# Nanobody substitutions against a DUF4926 protein

The target is a DUF4926 domain-containing protein from *Methylobacterium*.

Target sequence: MVVDSRSPADRAPTGTAFRELDRVRTLAEVIGEDGERVPVGSTGTIVAVWGAGAAFDVEFTRPVEALAAIAPEDLVLVERAGA

Starting nanobody, numbered sequentially along the chain: QVQLQESGGGLVQPGGSLRLSCAASGFTFRNSVFSWVRQAPGEGREWVSGILVKFDVPDYADSVKGRFTIARDNVKNTLYLLMDSLKSDDTAVYYCAKSRLKRPPRSLSGIDSWGQGTQVTVSS

Structure prediction before any mutation:
């Protein structure tokens, strides 16, 4: 799905304006804060926004339960919050 | 196992500057959220600033934004708080603290390690 280019571009470092509660998918393996390995392509929920979009805390439930800080360049939007 | 030790406090006149330091040891510095928290005499603790170390992303309480700067040195495993334009209201014991990732990031919840504090006194 193509990211909506009409989003506030001044809030997204890579041209994508992710928001709290957006569903997102990782483009790389990430390591959760407790050492969990979250495979590439895993889907999670943004639960915190840092630096107006410089980084995001993303919560995963599958295939593992984990919380990780992830840069926007390693995320793609799956579903906009409230959609 | 995280050990936090603050330094750099002191007495300063209004409008002055101080740099606080927090030496951190005990495990991986880069996988942490670190914060400065202050406590004025007779008051509760107030979150001042924090940094998401992995991405070097700072955040500030509105009361200090534009006057304080949080910074870090990964080689020395040291966190700094650069305080400019100090006011009498900034008088407090300042603590360095470590926490897990958590929502909201401007919260004291989730802090699992505290330093011993360093006194900052702003007096005319």

Every structure and outcome here is a computed prediction, not a laboratory measurement.

## The CDR2 and CDR3 loops

The first step, D59L in CDR2, is predicted to be harmful. Binder Asp59 only grazes target Trp50, while leucine makes no lasting contact, and nearby binder Val57 loses its packing against target Ala54. The cost may therefore lie in how the loop sits. The starting design remains the baseline, the best design so far, against which each step is judged.

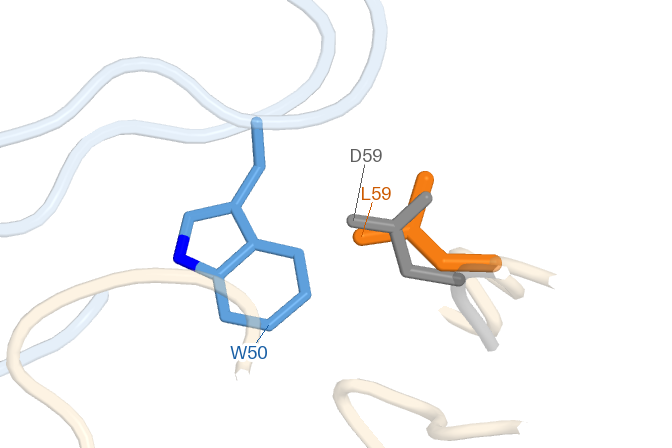
D59L beside target Trp50, with the old side chain in gray, the new one in orange and the target in blue. Here and below, any dashes link polar atoms that lie close in one sampled model; only those that persist from model to model count as bonds in the text.

P104E and R106F, made together in CDR3, leave predicted binding about unchanged. Neither proline nor glutamate at binder position 104 holds on to the target. At 106, phenylalanine rests against target Trp50, where arginine had no stable partner, but the pair brings no net gain and is not kept.

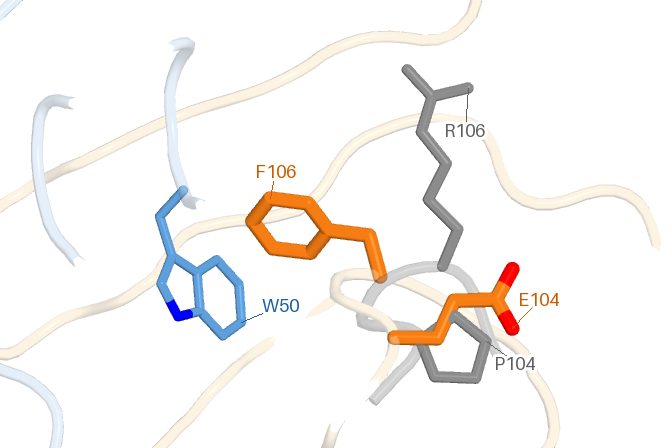
P104E and R106F, shown with target Trp50.

With L101Y in CDR3, computed binding goes down. Binder Leu101 makes a backbone hydrogen bond to target Glu33 and nestles among target Glu33, Asp57, Leu67, Ala68 and Ala69. The tyrosine variant cannot be placed reliably, which suggests that a longer, rigid ring fits poorly in a space suited to leucine. Leu101 stays.

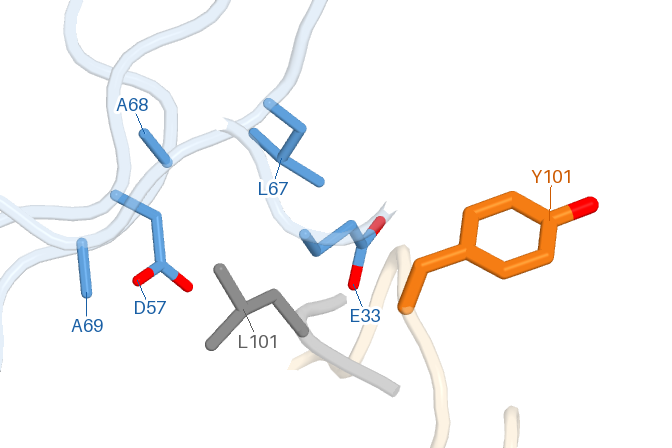
L101Y laid onto the earlier design's pose, with target Glu33, Asp57, Leu67, Ala68 and Ala69.

Combining L52P in CDR2 with R103K in CDR3 gives a large predicted loss. In the baseline, binder Leu52 lies against target Trp50 and Ala69, and binder Arg103 just brushes target Ala48. The variant has no dependable binding position and is discarded. Proline is the likelier cause, since it removes hydrophobic reach and constrains the backbone, but this step does not separate the two substitutions.

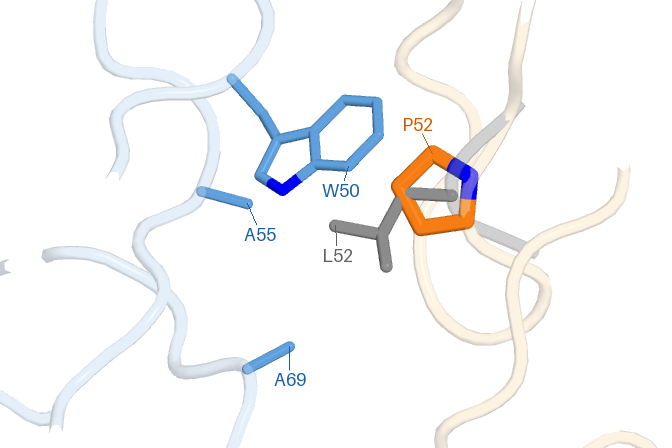
L52P with target Trp50, Ala55 and Ala69.

F29S in CDR1, together with R106F in CDR3, is predicted to be helpful. Binder position 29 makes no steady contact in either form, while Phe106 again meets target Trp50. Elsewhere, binder Asn31 now touches target Glu33, and binder Asp59 settles against target Trp50 and hydrogen-bonds to the backbone of target Gly51. Because R106F gave no gain alongside P104E, Ser29 may help by letting the loops adjust, though neither substitution is tested alone. Both enter the baseline.

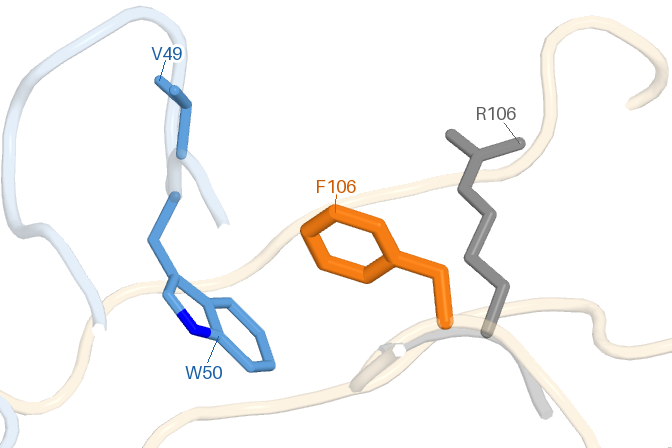
R106F with target Val49 and Trp50.

## Around target Trp50

L52W in CDR2 is predicted to be severely damaging. Binder Leu52 contacts target Trp50 and Ala69, both on strands, and with tryptophan no convincing complex emerges. The indole is hydrophobic but probably too bulky. Taken with the proline variant, this suggests a site that depends on leucine's size and shape, and Leu52 is retained.

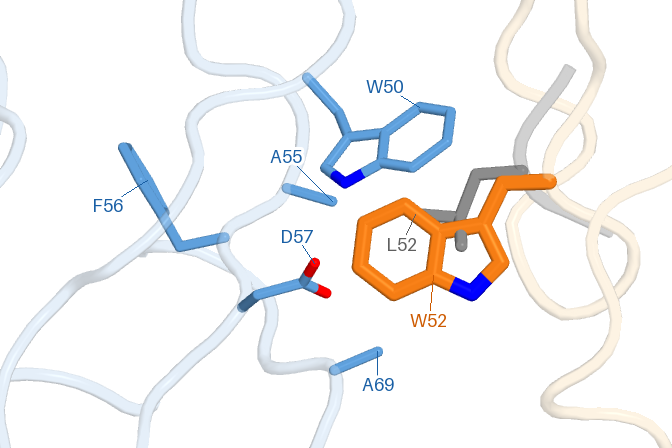
L52W among target Trp50, Ala55, Phe56, Asp57 and Ala69.

G50V, also in CDR2, is predicted to be tolerated. Binder Gly50 hardly reaches target Trp50, whereas valine sits against it. However, binder Asp59 loses both its contact with that tryptophan and its hydrogen bond to target Gly51. The changes plausibly cancel, and the baseline keeps glycine.

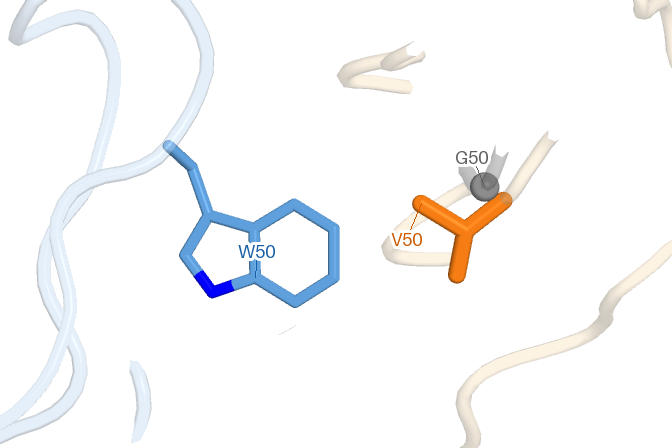
Binder substitution G50V beside target Trp50.

## Along CDR3

R100F sharply reduces predicted binding. Binder Arg100 lies along target Glu33 and forms salt bridges with target Glu33 and Asp34, while phenylalanine only skims Glu33. Binder Pro104 gains a contact with target Val47, but binder Asp59 loses its hydrogen bond to target Gly51. The acidic target loop appears to need a positive partner, which an aromatic ring cannot supply, so Arg100 stays.

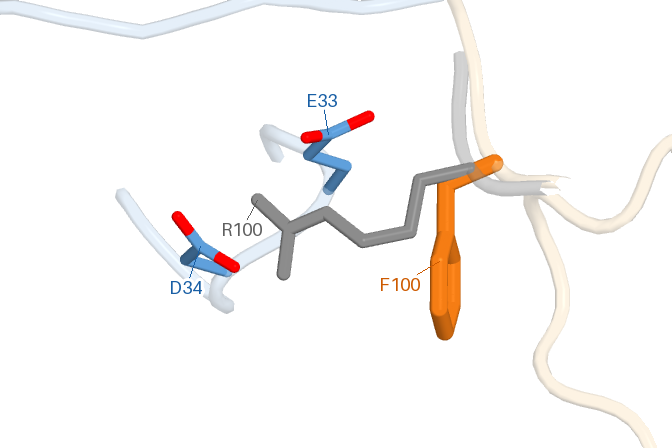
R100F with target Glu33 and Asp34.

P105N is predicted to be harmless. Binder Pro105 leans on target Ala48, whereas asparagine finds no stable partner, and the bond from binder Asp59 to target Gly51 disappears again. The contacts do not explain why these losses cost so little. With no gain, the substitution is left out.

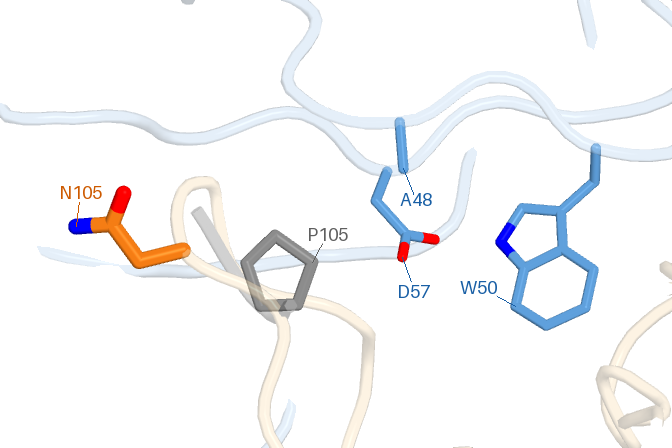
P105N with target Ala48, Trp50 and Asp57.

Pairing P58A in CDR2 with R103F in CDR3 leaves computed binding about level. Binder Pro58 lightly touches target Gly51, and alanine adds only equally faint contacts with target Pro8 and Trp50. Binder Arg103, which in this baseline forms a salt bridge with target Glu59, gives way to a ring resting on target Val47. Hydrophobic packing may compensate for the lost charge pair. Neither substitution is carried forward.

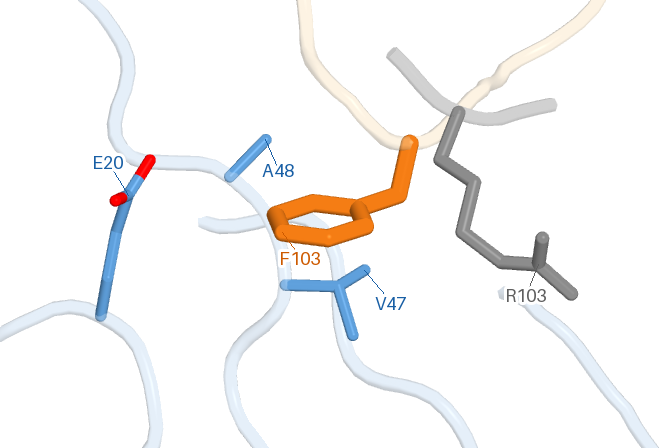
R103F with target Glu20, Val47 and Ala48, the old binder laid onto the new pose.

P104E on its own brings a predicted gain and joins the baseline. Binder Pro104 has no lasting contact, while glutamate reaches target Val2, near the start of that chain. No salt bridge appears at this position, so the benefit may come from added reach or a freer backbone. The same substitution was neutral when paired with R106F in the starting design, suggesting that its effect depends on the surrounding sequence.

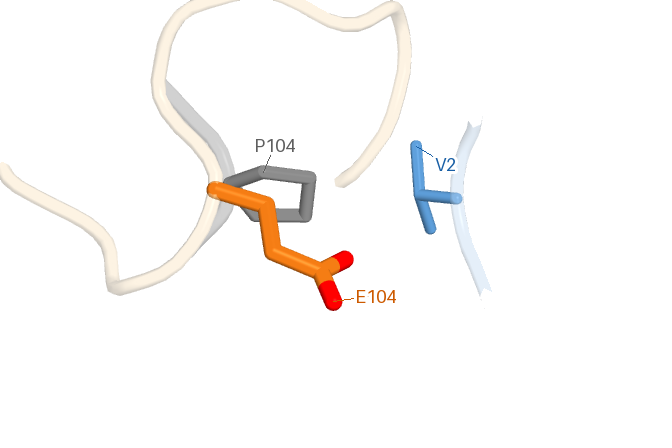
P104E with target Val2, the old binder laid onto the new pose.

## Binder positions 57 and 59 in CDR2

Predicted binding is reduced by D59S. In the current baseline, binder Asp59 contacts target Arg6 and Trp50, forms a salt bridge with that arginine and hydrogen-bonds to the backbone of target Gly51, although it also lies near the like charge of target Asp10. Serine keeps only the Trp50 contact. A new backbone hydrogen bond between binder Pro58 and target Gly51 apparently cannot make up the difference, and Asp59 stays.

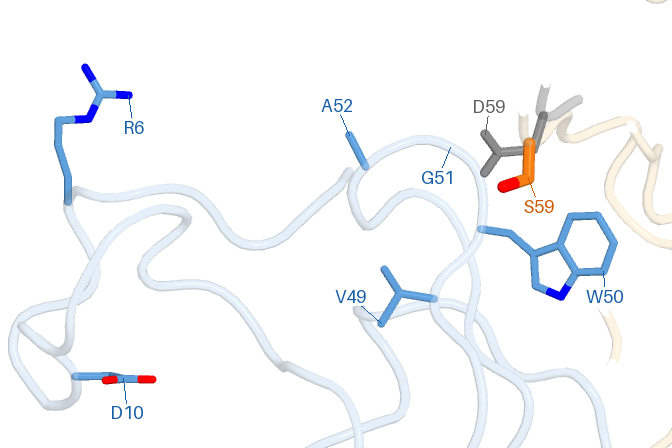
D59S with target Arg6, Asp10, Trp50 and Gly51.

V57S causes a large predicted loss and is dropped. Binder Val57 fits against target Trp50 and Ala54, whereas the serine variant has no trustworthy placement. A small polar side chain probably cannot cover this hydrophobic patch as valine's methyl groups do.

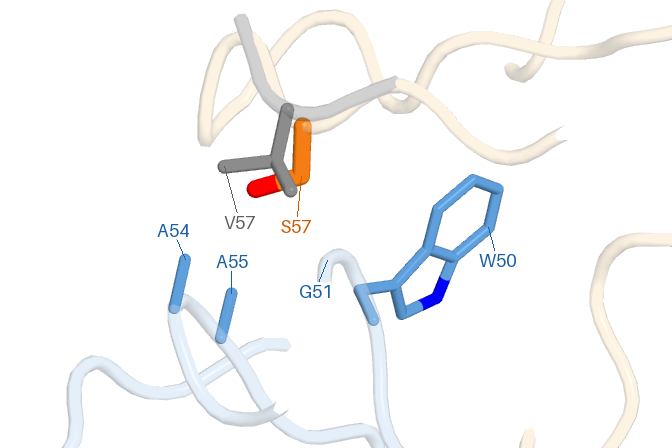
V57S laid onto the earlier design's pose, with target Trp50, Gly51, Ala54 and Ala55.

With D59W, computed binding goes down steeply. The nanobody shifts, and its new tryptophan touches target Trp50 but lacks aspartate's links to target Arg6 and Gly51. Leucine, serine and tryptophan have all fared worse here, pointing to a preference for a short acidic side chain. The salt bridge cannot be the whole reason, because the leucine loss came before that bridge appeared. The baseline is unchanged.

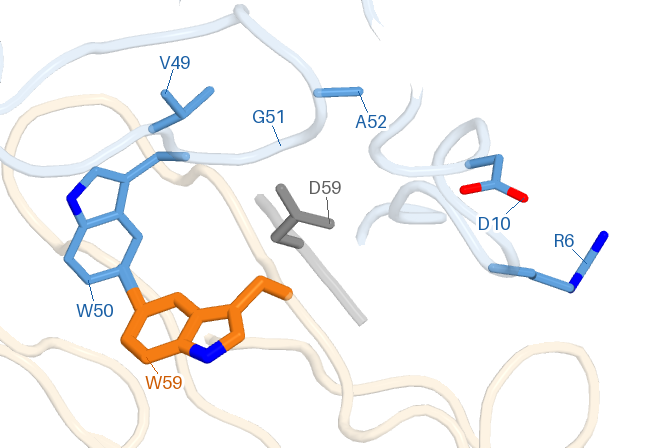
D59W with target Arg6, Asp10, Trp50 and Gly51.

## CDR1 and CDR3 near target Glu33 and Trp50

V33L in CDR1 is predicted to be tolerated. Valine and leucine at this binder position both rest against target Trp50, so there seems to be room for an extra carbon but no reward for it. Val33 is kept.

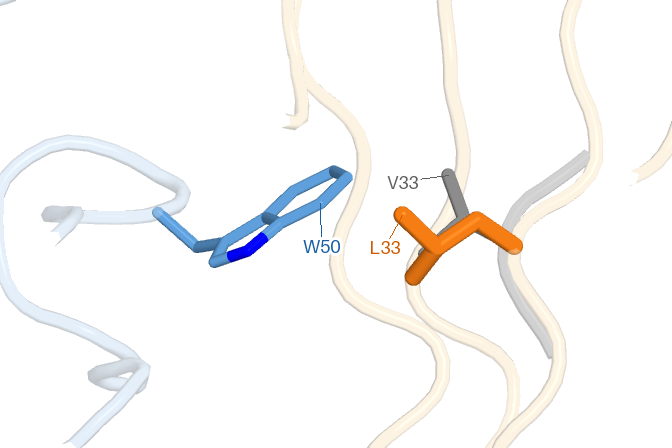
V33L beside target Trp50.

N31S, in the same loop, is predicted to be advantageous. Binder Asn31 touches target Glu33, and serine gives up that contact. Its neighbor Ser32 now hydrogen-bonds to that glutamate, while binder Phe106 gains a contact with target Val49. The benefit seems indirect, perhaps because a smaller residue lets CDR1 settle differently. Ser31 becomes part of the baseline.

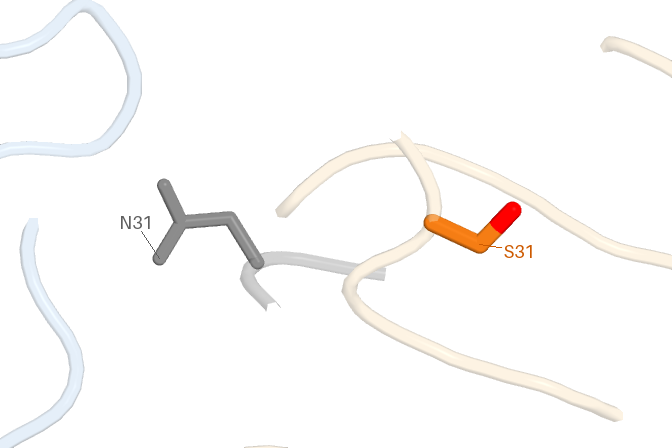
N31S, the old binder laid onto the new pose, with no target residue close enough to be drawn.

F106L in CDR3 is predicted to be harmful. By now binder Phe106 touches target Asp4, Arg6, Ala48, Val49 and Trp50, and leucine holds none of them steadily. The nanobody moves, and both its framework Trp47 and its Asp59 lose their hold on target Arg6, including the salt bridge. The broad ring probably links the target's N-terminal segment to the Trp50 strand in a way leucine cannot. Phe106 stays.

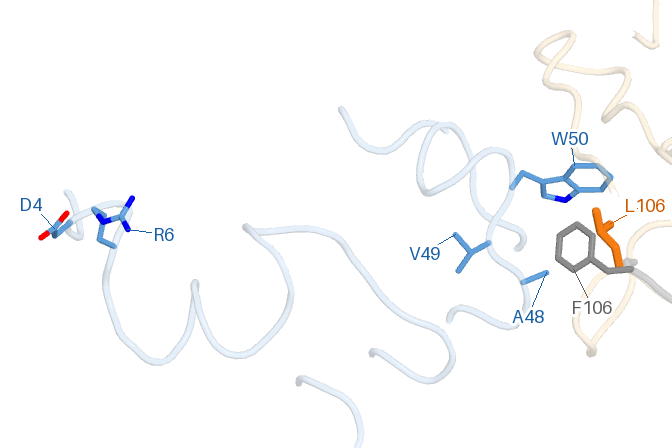
F106L with target Asp4, Arg6, Ala48, Val49 and Trp50.

After S32G in CDR1, predicted binding is essentially unchanged. Glycine lacks the hydroxyl of binder Ser32, and the hydrogen bond to target Glu33 gives way to a glancing contact. Packing is also lost between binder Lys65 and target Asp10, and between binder Phe106 and target Val49. These contacts seem dispensable, which cautions against crediting the N31S gain to the Ser32 bond. Serine is retained.

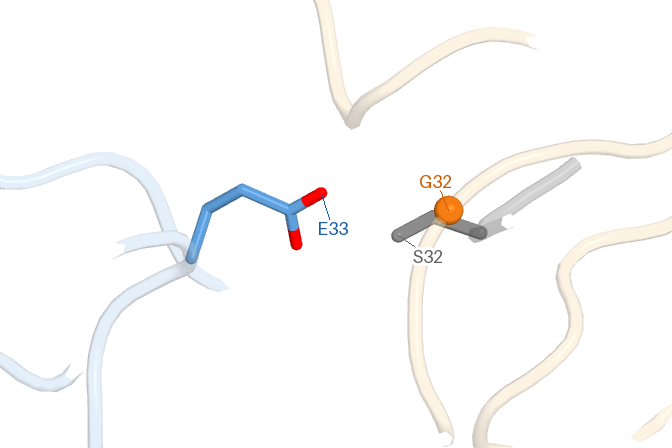
S32G beside target Glu33.

## The whole interface

The best design carries F29S, N31S, P104E and R106F. Its predicted binding is greatly improved over the start, and its interface is modelled with confidence.

Final sequence: QVQLQESGGGLVQPGGSLRLSCAASGFTSRSSVFSWVRQAPGEGREWVSGILVKFDVPDYADSVKGRFTIARDNVKNTLYLLMDSLKSDDTAVYYCAKSRLKREPFSLSGIDSWGQGTQVTVSS

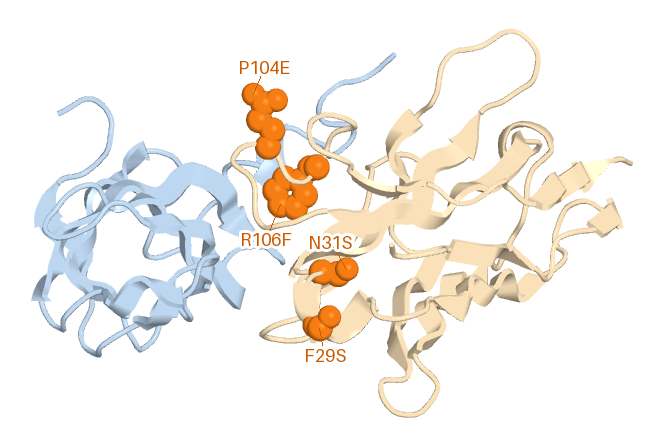
The final complex, with the target in pale blue, the binder in pale orange and the side chains that differ from the start as orange spheres.

The predictions favor a binder that surrounds target Trp50 with well-fitted hydrophobic side chains: leucine at 52, valine at 57, an aromatic ring at 106 and either valine or leucine at 33. They also favor binder Leu101 against the target strand from Leu67 to Ala69. Binder Lys54 and Phe55 contact that strand too, though neither is tested.

Around this core, the predictions favor complementary charges, with binder Arg100 facing target Glu33 and Asp34, and binder Asp59 facing target Arg6. Serine at binder position 31 and glutamate at 104 each bring a predicted gain, although neither is a steady contact in the final complex. Ser29 is supported only in combination with Phe106.

The changes to avoid, by these predictions, are large aromatic rings at binder positions 52, 59 and 101, a small polar residue at 57, loss of the charge at 59 or 100, leucine in place of the ring at 106, and probably proline at 52. Binder positions 32, 33, 50, 58, 103 and 105 accept the substitutions tried, but with no predicted benefit.